# Designing an antibody Fv against a DUF4754 domain-containing protein

Target, a DUF4754 domain-containing protein from Enterobacterales (possibly one domain of it): MSTLFIEAFNALLQRYHFAVSGGFTREEQARFTLQKGLESAVVVAYSCEDTDSAVELQKHVKELIDGNAIPQPI

Starting Fv, numbered sequentially along its heavy (H:) and light (L:) chains, with target residues left unprefixed: VH: QVQLVESGGGVVRPGRSLRLSCAASGFTLSNFAMNWVRQAPGKGLEWVAYIRYFEGKQYYRDSVKGRFTISRDDSKNTLYLQMNSLRTEDTAVYYCARLWPSSSSSSSSDSDSSVWGLGTTVTVSS VL: DIVMTQSPLSLSVTPGEPASISCRSSQSLFYVVPFYDLDWYLQKPGHSPQLLIYLASVRDSGVPDRFSGSGSGTEYTLKISRVEAEDVGVYYCMQNLKRPYTFGQGTKLEIK

Co-folded model of the target and the binder:
């Protein structure tokens, strides 16, 4: 992924982990919010003709939909 | 170095049970949705079941619901398929698989977007 | 359930010649622009399946560039620009949009 989308991805992950570990939202709701944020990032990356970033972000969307564990930010 | 190894296949009579095991190495199995896919002799691939990390929810194809149970043991990094009330149409090679590409850094290779075991053979015959 | 239909079910190809395999789905596999939840697998004789193409058009790591995927909606195609002896096996399309995940019937590719 390009630097811009790595930073966007990490920001979305930071918000997820903050909300869940701090007890500010239920994990199911936090996962849904993260999914929507990632989907938006896919569209933006594609619109920027950054296909490699769009593919990597889409892989994360699919992992989240499959109920995979949410990684920590890099 | 990501690997899946199935075991527990064999020859059994209809109505009997078998438990298949799938040992994972090179990644933490419980972080991913894990699948069983089967292939009857001379036939195509058929998805059987999966289990997800989040809430541990299980999903089955209709023909095995109520007879098969997918589970995992996180301490052994192992996936299971308990197969009860076996029928002759359950005869197949059974693969465990991580079907979808992963970008995770948790000891798995991102270059291996799909990981399949070698399969274990189940034969259900009179 | 989403039904996946492949054609042809078998192919016999002279080495160095192109091959094309079609896959049709009973529903659109669209997820998000422009990604489609359609994968292609190769099962070589005596081996487990291996992923070739995902999201309809993205080659998996290590897959030669003579393999390409295309399509949208309900129609998808796998192309091999020049078939080699190592390409022998059965090719499957699979949808992963909706459970139960479903495969096409398979296309057996042989060398003349």
């Amino acid at each position: 992924m390009s630097t811009l989308f790595i930073e966007a991805f990490n920001a979305l992950l930071q918000r997820y982990h903050f909300a869940v570990s701090g007890g500010f939202t239920r994990e199911e709701q936090a996962r849904f919010t993260l999914q929507k944020g990632l989907e938006s990032a896919v569209v933006v990356a594609y619109s920027c003709e950054d296909t490699d970033s769009a593919v990597e972000l889409q892989k994360h969307v699919k992992e989240l939909i499959d109920g995979n564990a949410i990684p920590q930010p890099i | 170095q990501v690997q899946l190894v199935e075991s527990g296949g064999g020859v059994v009579r209809p109505g009997r049970s078998l438990r298949l095991s799938c040992a994972a190495s090179g990644f933490t199995l419980s972080n991913f949705a894990m699948n069983w896919v089967r292939q009857a002799p001379g036939k195509g691939l058929e998805w059987v079941a999966y289990i997800r990390y989040f809430e541990g929810k299980q999903y089955y194809r209709d023909s095995v619901k109520g007879r098969f149970t997918i589970s995992r043991d996180d301490s052994k990094n192992t996936l299971y398929l308990q197969m009860n009330s076996l029928r002759t149409e359950d005869t197949a090679v059974y693969y465990c698989a991580r079907l979808w590409p992963s970008s995770s850094s948790s000891s798995s290779s991102d270059s291996d977007s799909s990981v399949w075991g070698l399969g274990t053979t189940v034969t259900v015959s009179s | 359930d989403i039904v996946m239909t492949q054609s042809p079910l078998s192919l016999s190809v002279t080495p160095g010649e192109p091959a094309s395999i079609s896959c049709r789905s009973s529903q659109s596999l669209f997820y998000v622009v422009p990604f489609y939840d359609l994968d292609w697998y190769l099962q070589k004789p005596g081996h487990s399946p291996q992923l070739l193409i995902y999201l309809a058009s993205v080659r998996d790591s290590g897959v030669p560039d003579r393999f390409s995927g295309s399509g949208s909606g309900t129609e998808y195609t796998l192309k091999i620009s020049r078939v080699e002896a190592e390409d022998v096996g059965v090719y499957y399309c699979m949808q992963n949009l909706k459970r139960p995940y479903t495969f096409g019937q398979g296309t057996k590719l042989e060398i003349k």

All structures and binding effects described here were computed rather than measured.

## Candidate 1: L:Y31L

L:Tyr31, in CDR-L1, hydrogen-bonded to Glu39 and rested against Gln58, Val61 and Ile65. With leucine there, predicted binding was reduced, so the starting design remained the parent. Leucine only grazed Gln58 and Ile65, and some contacts shifted elsewhere. The site probably suited both the reach of tyrosine's ring and its hydroxyl.

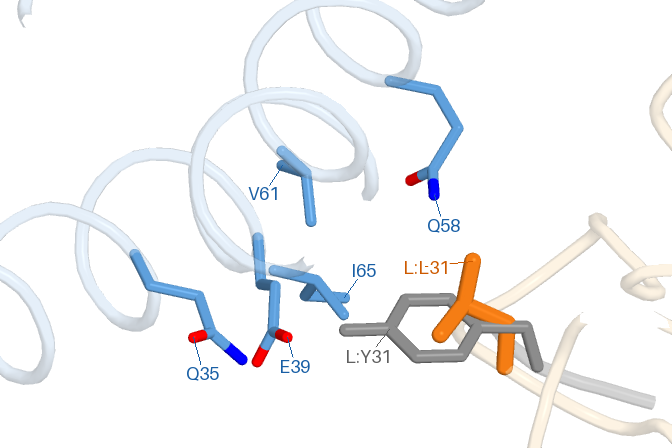
L:Y31L near Glu39, Gln58 and Ile65, with the old side chain gray, the new one orange and target residues blue. Here and below, any dashes link polar atoms that lie close in one sampled model; some don't hold up in repeat predictions, and the text doesn't count them.

## Candidate 2: H:F32Y/H:W100N/H:D110Y

H:Phe32 in CDR-H1 lay against Asn68. In CDR-H3, H:Trp100 touched Lys62, while H:Asp110 had no lasting target contact. The candidate came out ahead in the prediction and became the parent. H:Tyr32 stayed on Asn68, H:Asn100 hydrogen-bonded to Asp66, and H:Tyr110 found no steady partner. H:Tyr53 also gained a backbone hydrogen bond with Gly67. Offering an amide to the Asp66 carboxylate may have helped, though that change was not tested alone.

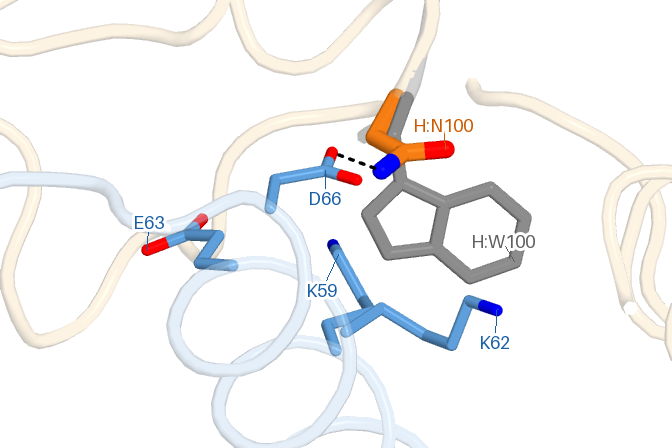
H:W100N beside Lys62, Glu63 and Asp66.

## Candidate 3: H:A33L

H:Ala33, in CDR-H1, touched Asp66 and hydrogen-bonded to Asn68 through its backbone. Leucine improved predicted binding and was carried forward. It kept these contacts, while H:Arg52 gained a hydrogen bond to the Asp66 backbone and L:Asn96 gained one to Lys62. Some contacts with Gly67 disappeared. The larger side chain plausibly filled space beside Asp66 and adjusted how its neighbors sat.

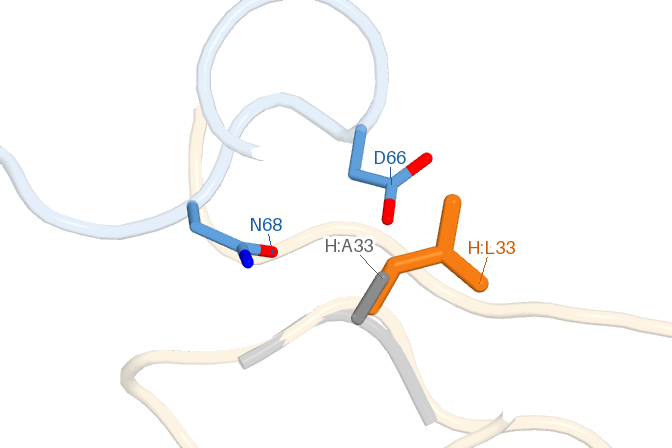
H:A33L next to Asp66 and Asn68.

## Candidate 4: H:N100Q/H:S105Y/L:Y54R

H:Asn100 hydrogen-bonded to Asp66, H:Ser105 in CDR-H3 had no consistent contact, and the framework residue L:Tyr54 leaned on Lys59. This combination fell far behind in the prediction and was dropped. It could not be placed reliably on the target, leaving its contacts unknown. Glutamine's extra length may have spoiled the bond to Asp66, or arginine may have been repelled by Lys59.

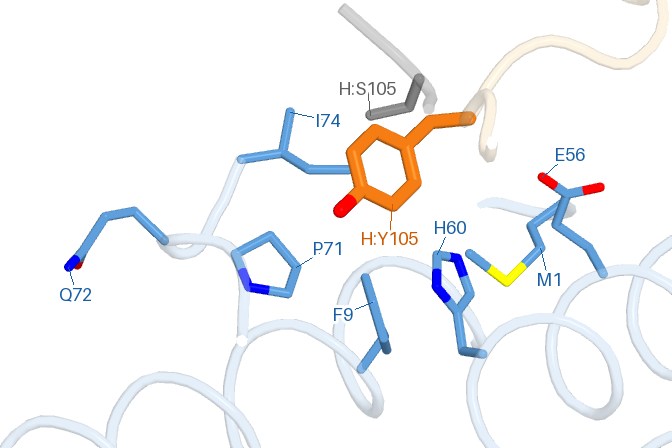
H:S105Y with Glu56, His60 and Ile74 among the target residues drawn.

## Candidate 5: H:N31I/H:S102K/L:V58L

H:Asn31 in CDR-H1 touched Ala69 and shared a backbone hydrogen bond with it. H:Ser102 in CDR-H3 skimmed Lys59 and Glu63, and L:Val58 in CDR-L2 met Val55. Predicted binding was reduced, and the parent stayed. The new residues made the same contacts as the old, so the contacts did not explain the loss.

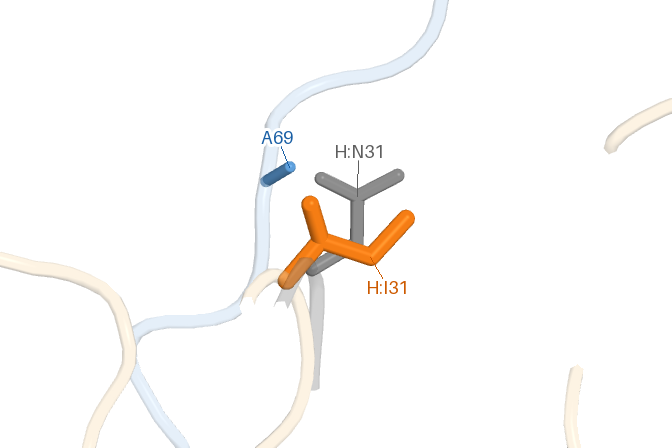
H:N31I alongside Ala69.

## Candidate 6: H:Y32R/H:L33H/L:Y54I

H:Tyr32 rested on Asn68, H:Leu33 contacted Asp66 and Asn68, and L:Tyr54 touched Lys59. A large reduction in predicted binding ruled the candidate out. H:Arg32 only brushed Glu63 and Asn68, whereas H:His33 and L:Ile54 kept their predecessors' partners. H:Arg52 lost its bond to the Asp66 backbone, although other contacts formed. A poorer fit around Asp66 and Asn68 was one possible cause.

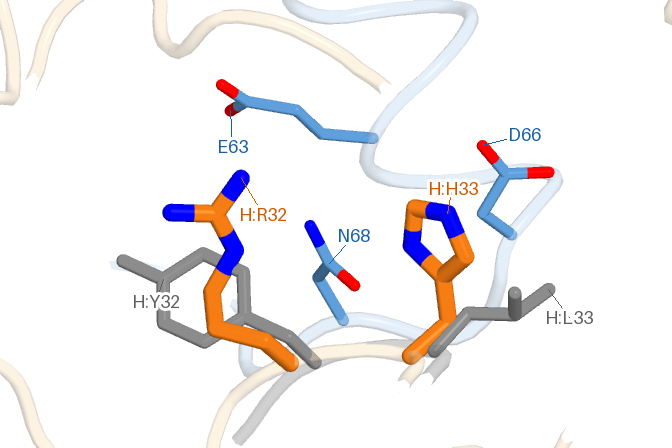
H:L33H and H:Y32R facing Glu63, Asp66 and Asn68.

## Candidate 7: L:N96D

L:Asn96, in CDR-L3, hydrogen-bonded to Lys62 through its side chain and backbone. Aspartate left predicted binding essentially unchanged and was not adopted. It formed a salt bridge with Lys62 in place of those bonds. The added attraction may have been offset by the cost of stripping water from a charged group.

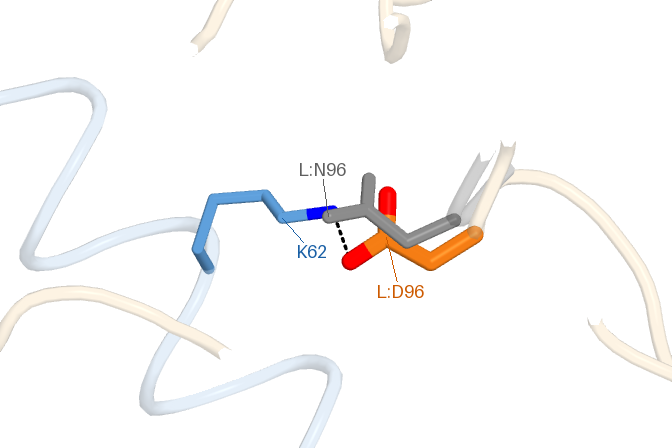
L:N96D opposite Lys62.

## Candidate 8: L:V32I/L:V33Y/L:Y54W

In CDR-L1, L:Val32 lightly touched Val42, Val43 and Gln58, and L:Val33 lay against Val43 and Tyr46. L:Tyr54 contacted Lys59. Predicted binding improved, making this the new parent. L:Ile32 settled against Glu39 and Val43, L:Tyr33 met Tyr46, and L:Trp54 spread across Gln58, Lys59 and Lys62. Larger side chains probably covered the helical surface better, outweighing contacts lost elsewhere, but no single change could be credited.

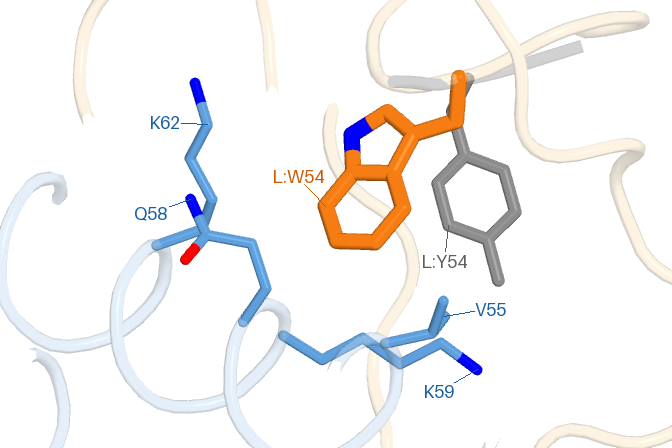
L:Y54W against Val55, Gln58, Lys59 and Lys62.

## Candidate 9: H:P101T/H:S102I/L:Y33F

In CDR-H3, H:Pro101 grazed Lys59 and H:Ser102 skimmed Lys59 and Glu63. L:Tyr33 sat on Tyr46. The candidate came out behind in the prediction and was set aside. H:Thr101 and L:Phe33 kept the old contacts and H:Ile102 pressed against Glu63, but L:Trp54 lost touch with Gln58 and Lys62. Removing proline may have loosened the loop, and isoleucine may have been a poor neighbor for a carboxylate.

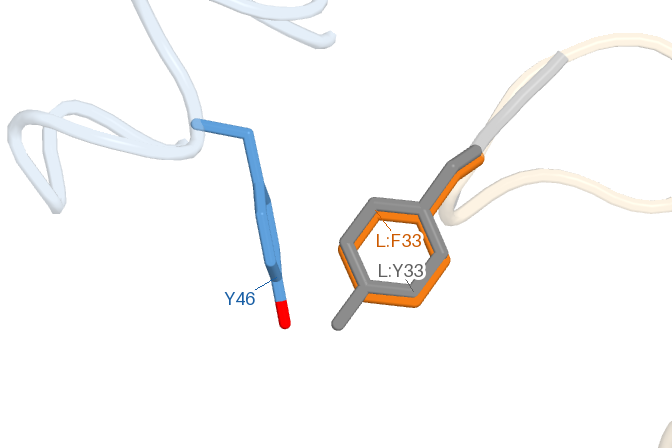
L:Y33F beside Tyr46.

## Candidate 10: L:N96D

In the current parent, L:Asn96 hydrogen-bonded to Lys62 through its side chain only. Aspartate again came out about level in the prediction, and asparagine stayed. The salt bridge with Lys62 formed as before. Since L:Asp37 already paired with that lysine, another negative charge perhaps had little to add.

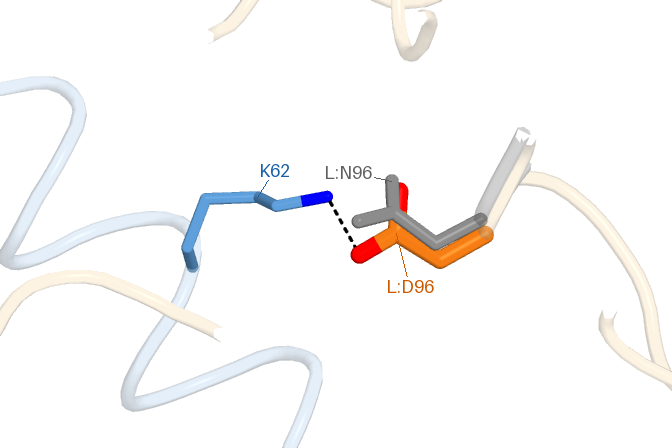
L:N96D with the target's Lys62.

## Candidate 11: H:L33N/L:L55Q/L:N96W

H:Leu33 contacted Asp66 and Asn68, L:Leu55 in CDR-L2 rested on Gln58, and L:Asn96 bonded to Lys62. Predicted binding was sharply reduced, and the changes were discarded. No trustworthy bound arrangement emerged. Making both leucines polar could have weakened packing, and tryptophan could have crowded Lys62, but these effects could not be separated.

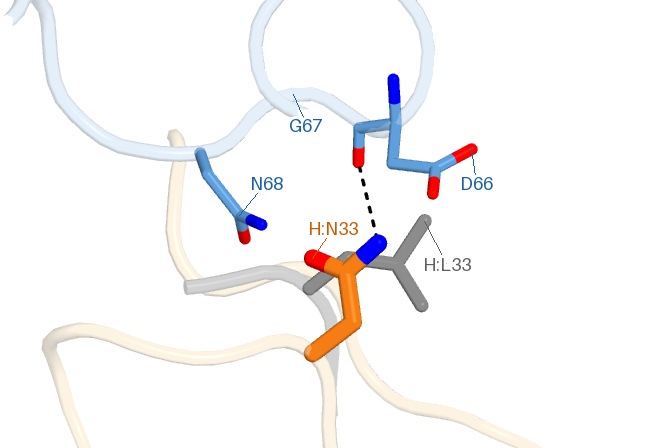
H:L33N near Asp66, Gly67 and Asn68.

## Candidate 12: H:Y110D/L:Y33D/L:W54Y

H:Tyr110 had no steady partner, L:Tyr33 touched Tyr46, and L:Trp54 spanned Gln58, Lys59 and Lys62. With predicted binding about unchanged, the parent was retained. H:Asp110 made no lasting contact, L:Asp33 still met Tyr46, and L:Tyr54 rested only on Lys59. New contacts, including a hydrogen bond from the H:Ser102 backbone to Lys59, may have compensated. None of the three replaced residues appeared indispensable.

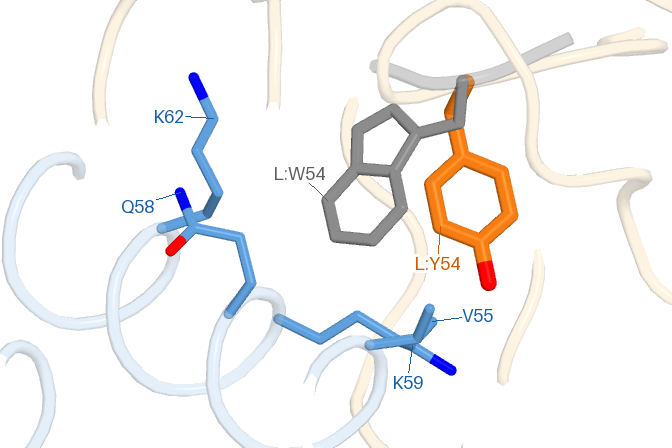
L:W54Y alongside Gln58, Lys59 and Lys62.

## Candidate 13: H:Y32N/L:P34I/L:D37Q

H:Tyr32 lay on Asn68. In CDR-L1, L:Pro34 touched Tyr46 and L:Asp37 formed a salt bridge with Lys62. The prediction put this candidate behind, so it went no further. H:Asn32 scarcely reached Asn68, L:Ile34 stayed on Tyr46, and L:Gln37 hydrogen-bonded to Lys62. H:Arg52 also let go of Asp66. Losing the charge pair, the ring over Asn68, or both probably contributed.

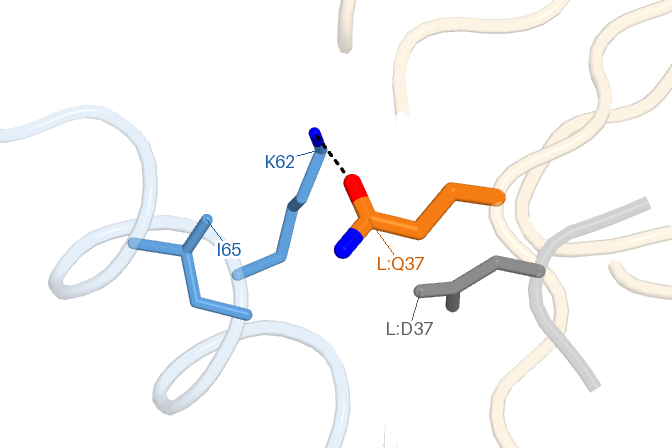
L:D37Q near Lys62 and Ile65.

## Candidate 14: H:F54T/L:Y33F/L:F35V

H:Phe54, in CDR-H2, nestled among Glu27, Glu28, Arg31 and Gly67, sharing a backbone hydrogen bond with the glycine. In CDR-L1, L:Tyr33 met Tyr46, and L:Phe35 sat among Val42, Ala54, Val55 and Gln58. The candidate came out far behind in the prediction and was rejected. Its position on the target was too uncertain to read contacts from. Shrinking two well-surrounded phenylalanines likely removed important packing.

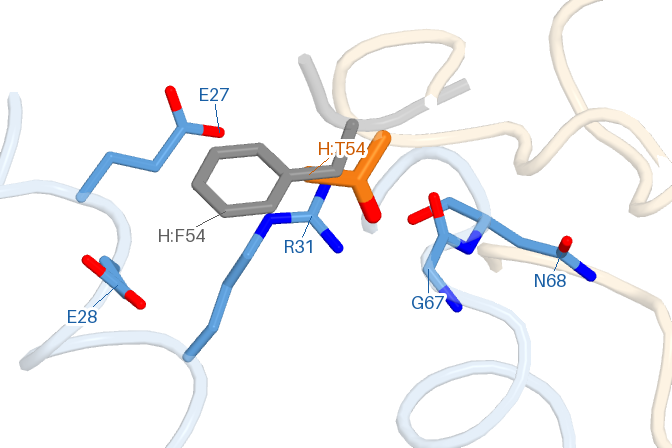
H:F54T, laid onto the parent's pose, near Glu27, Glu28, Arg31 and Gly67.

## Candidate 15: H:F54K

Here H:Phe54, lying against Glu27, Glu28, Arg31 and Gly67, was changed alone. Lysine greatly reduced predicted binding, and phenylalanine stayed. Despite the nearby glutamates, H:Lys54 made no stable target contact. This charged patch seemingly preferred a flat ring, which can lie along the carbon portions of long side chains, to a flexible countercharge.

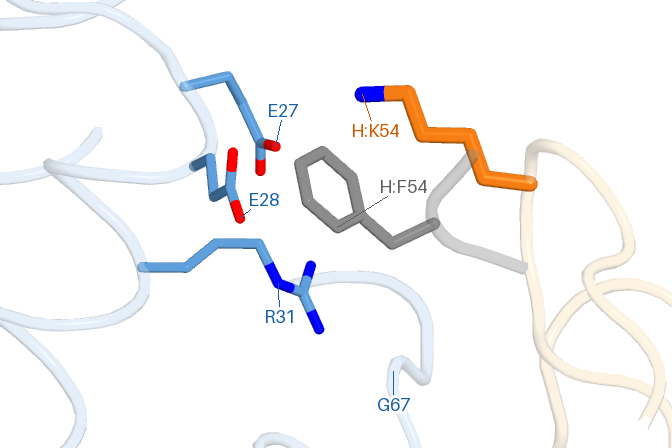
H:F54K with Glu27, Glu28, Arg31 and Gly67.

## Candidate 16: H:N31W/H:S102K/L:W54M

H:Asn31 contacted Ala69, H:Ser102 brushed Lys59 and Glu63, and L:Trp54 covered Gln58, Lys59 and Lys62. Predicted binding held roughly steady, leaving the parent in place. H:Trp31 and H:Lys102 preserved the earlier contacts, including the backbone bond from position H:31 to Ala69, which needs no particular side chain. L:Met54 kept only Lys59, a loss perhaps balanced by new hydrogen bonds from H:Ser104 to Glu56.

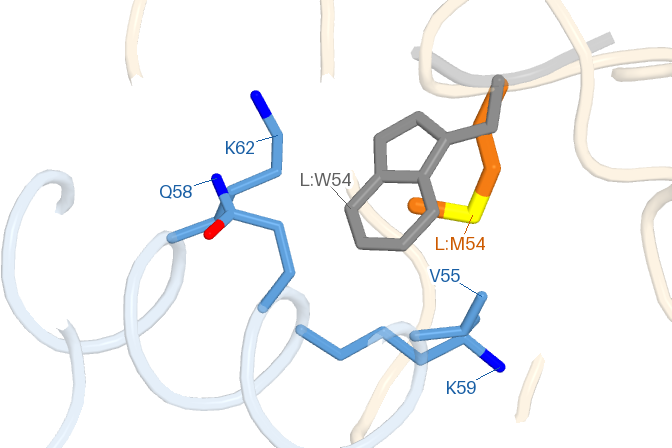
L:W54M next to Val55, Gln58, Lys59 and Lys62.

## The resulting design

Candidate 8 was the best overall, carrying H:F32Y/H:A33L/H:W100N/H:D110Y/L:V32I/L:V33Y/L:Y54W. It came out far ahead of the starting design in the prediction, with a confidently modelled interface.

Its sequence: VH: QVQLVESGGGVVRPGRSLRLSCAASGFTLSNYLMNWVRQAPGKGLEWVAYIRYFEGKQYYRDSVKGRFTISRDDSKNTLYLQMNSLRTEDTAVYYCARLNPSSSSSSSSYSDSSVWGLGTTVTVSS VL: DIVMTQSPLSLSVTPGEPASISCRSSQSLFYIYPFYDLDWYLQKPGHSPQLLIWLASVRDSGVPDRFSGSGSGTEYTLKISRVEAEDVGVYYCMQNLKRPYTFGQGTKLEIK

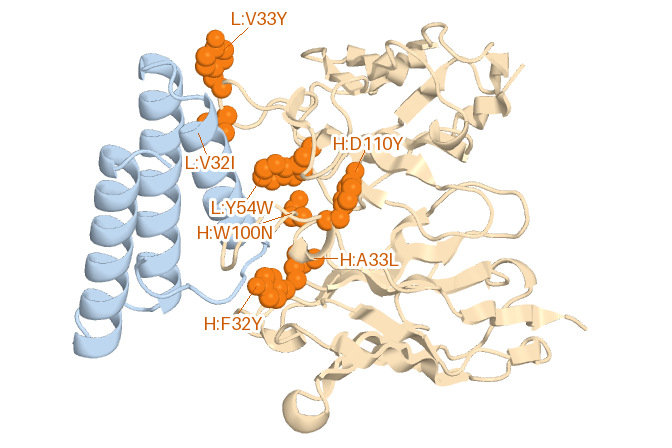
The whole final complex, with the target pale blue, the binder pale orange and side chains that differ from the start as orange spheres.

## What this target wants from a binder

The predictions favored aromatic anchors. Single changes supported phenylalanine at H:54, against Glu27, Glu28 and Arg31, and tyrosine at L:31, bonding to Glu39. L:Phe35, in the largely nonpolar patch around Val42 and Val55, probably belonged with them, though it was only changed alongside others.

Around Asp66 and Asn68, the predictions preferred leucine to alanine at H:33. Grouped changes also pointed to an aromatic ring at H:32 and a short hydrogen-bond donor at H:100. At Lys62, the favored design offered an acid at L:37 and asparagine at L:96, where aspartate did about as well. Larger side chains at L:32, L:33 and L:54 improved predicted binding together, although the latter two positions tolerated alternatives.

The clearest changes to avoid were lysine at H:54 and leucine at L:31. Combinations that shrank the phenylalanine anchors or made H:33 polar also fell far behind in the prediction. Charged as this surface was, the predictions favored close packing and well-placed hydrogen bonds over added charge.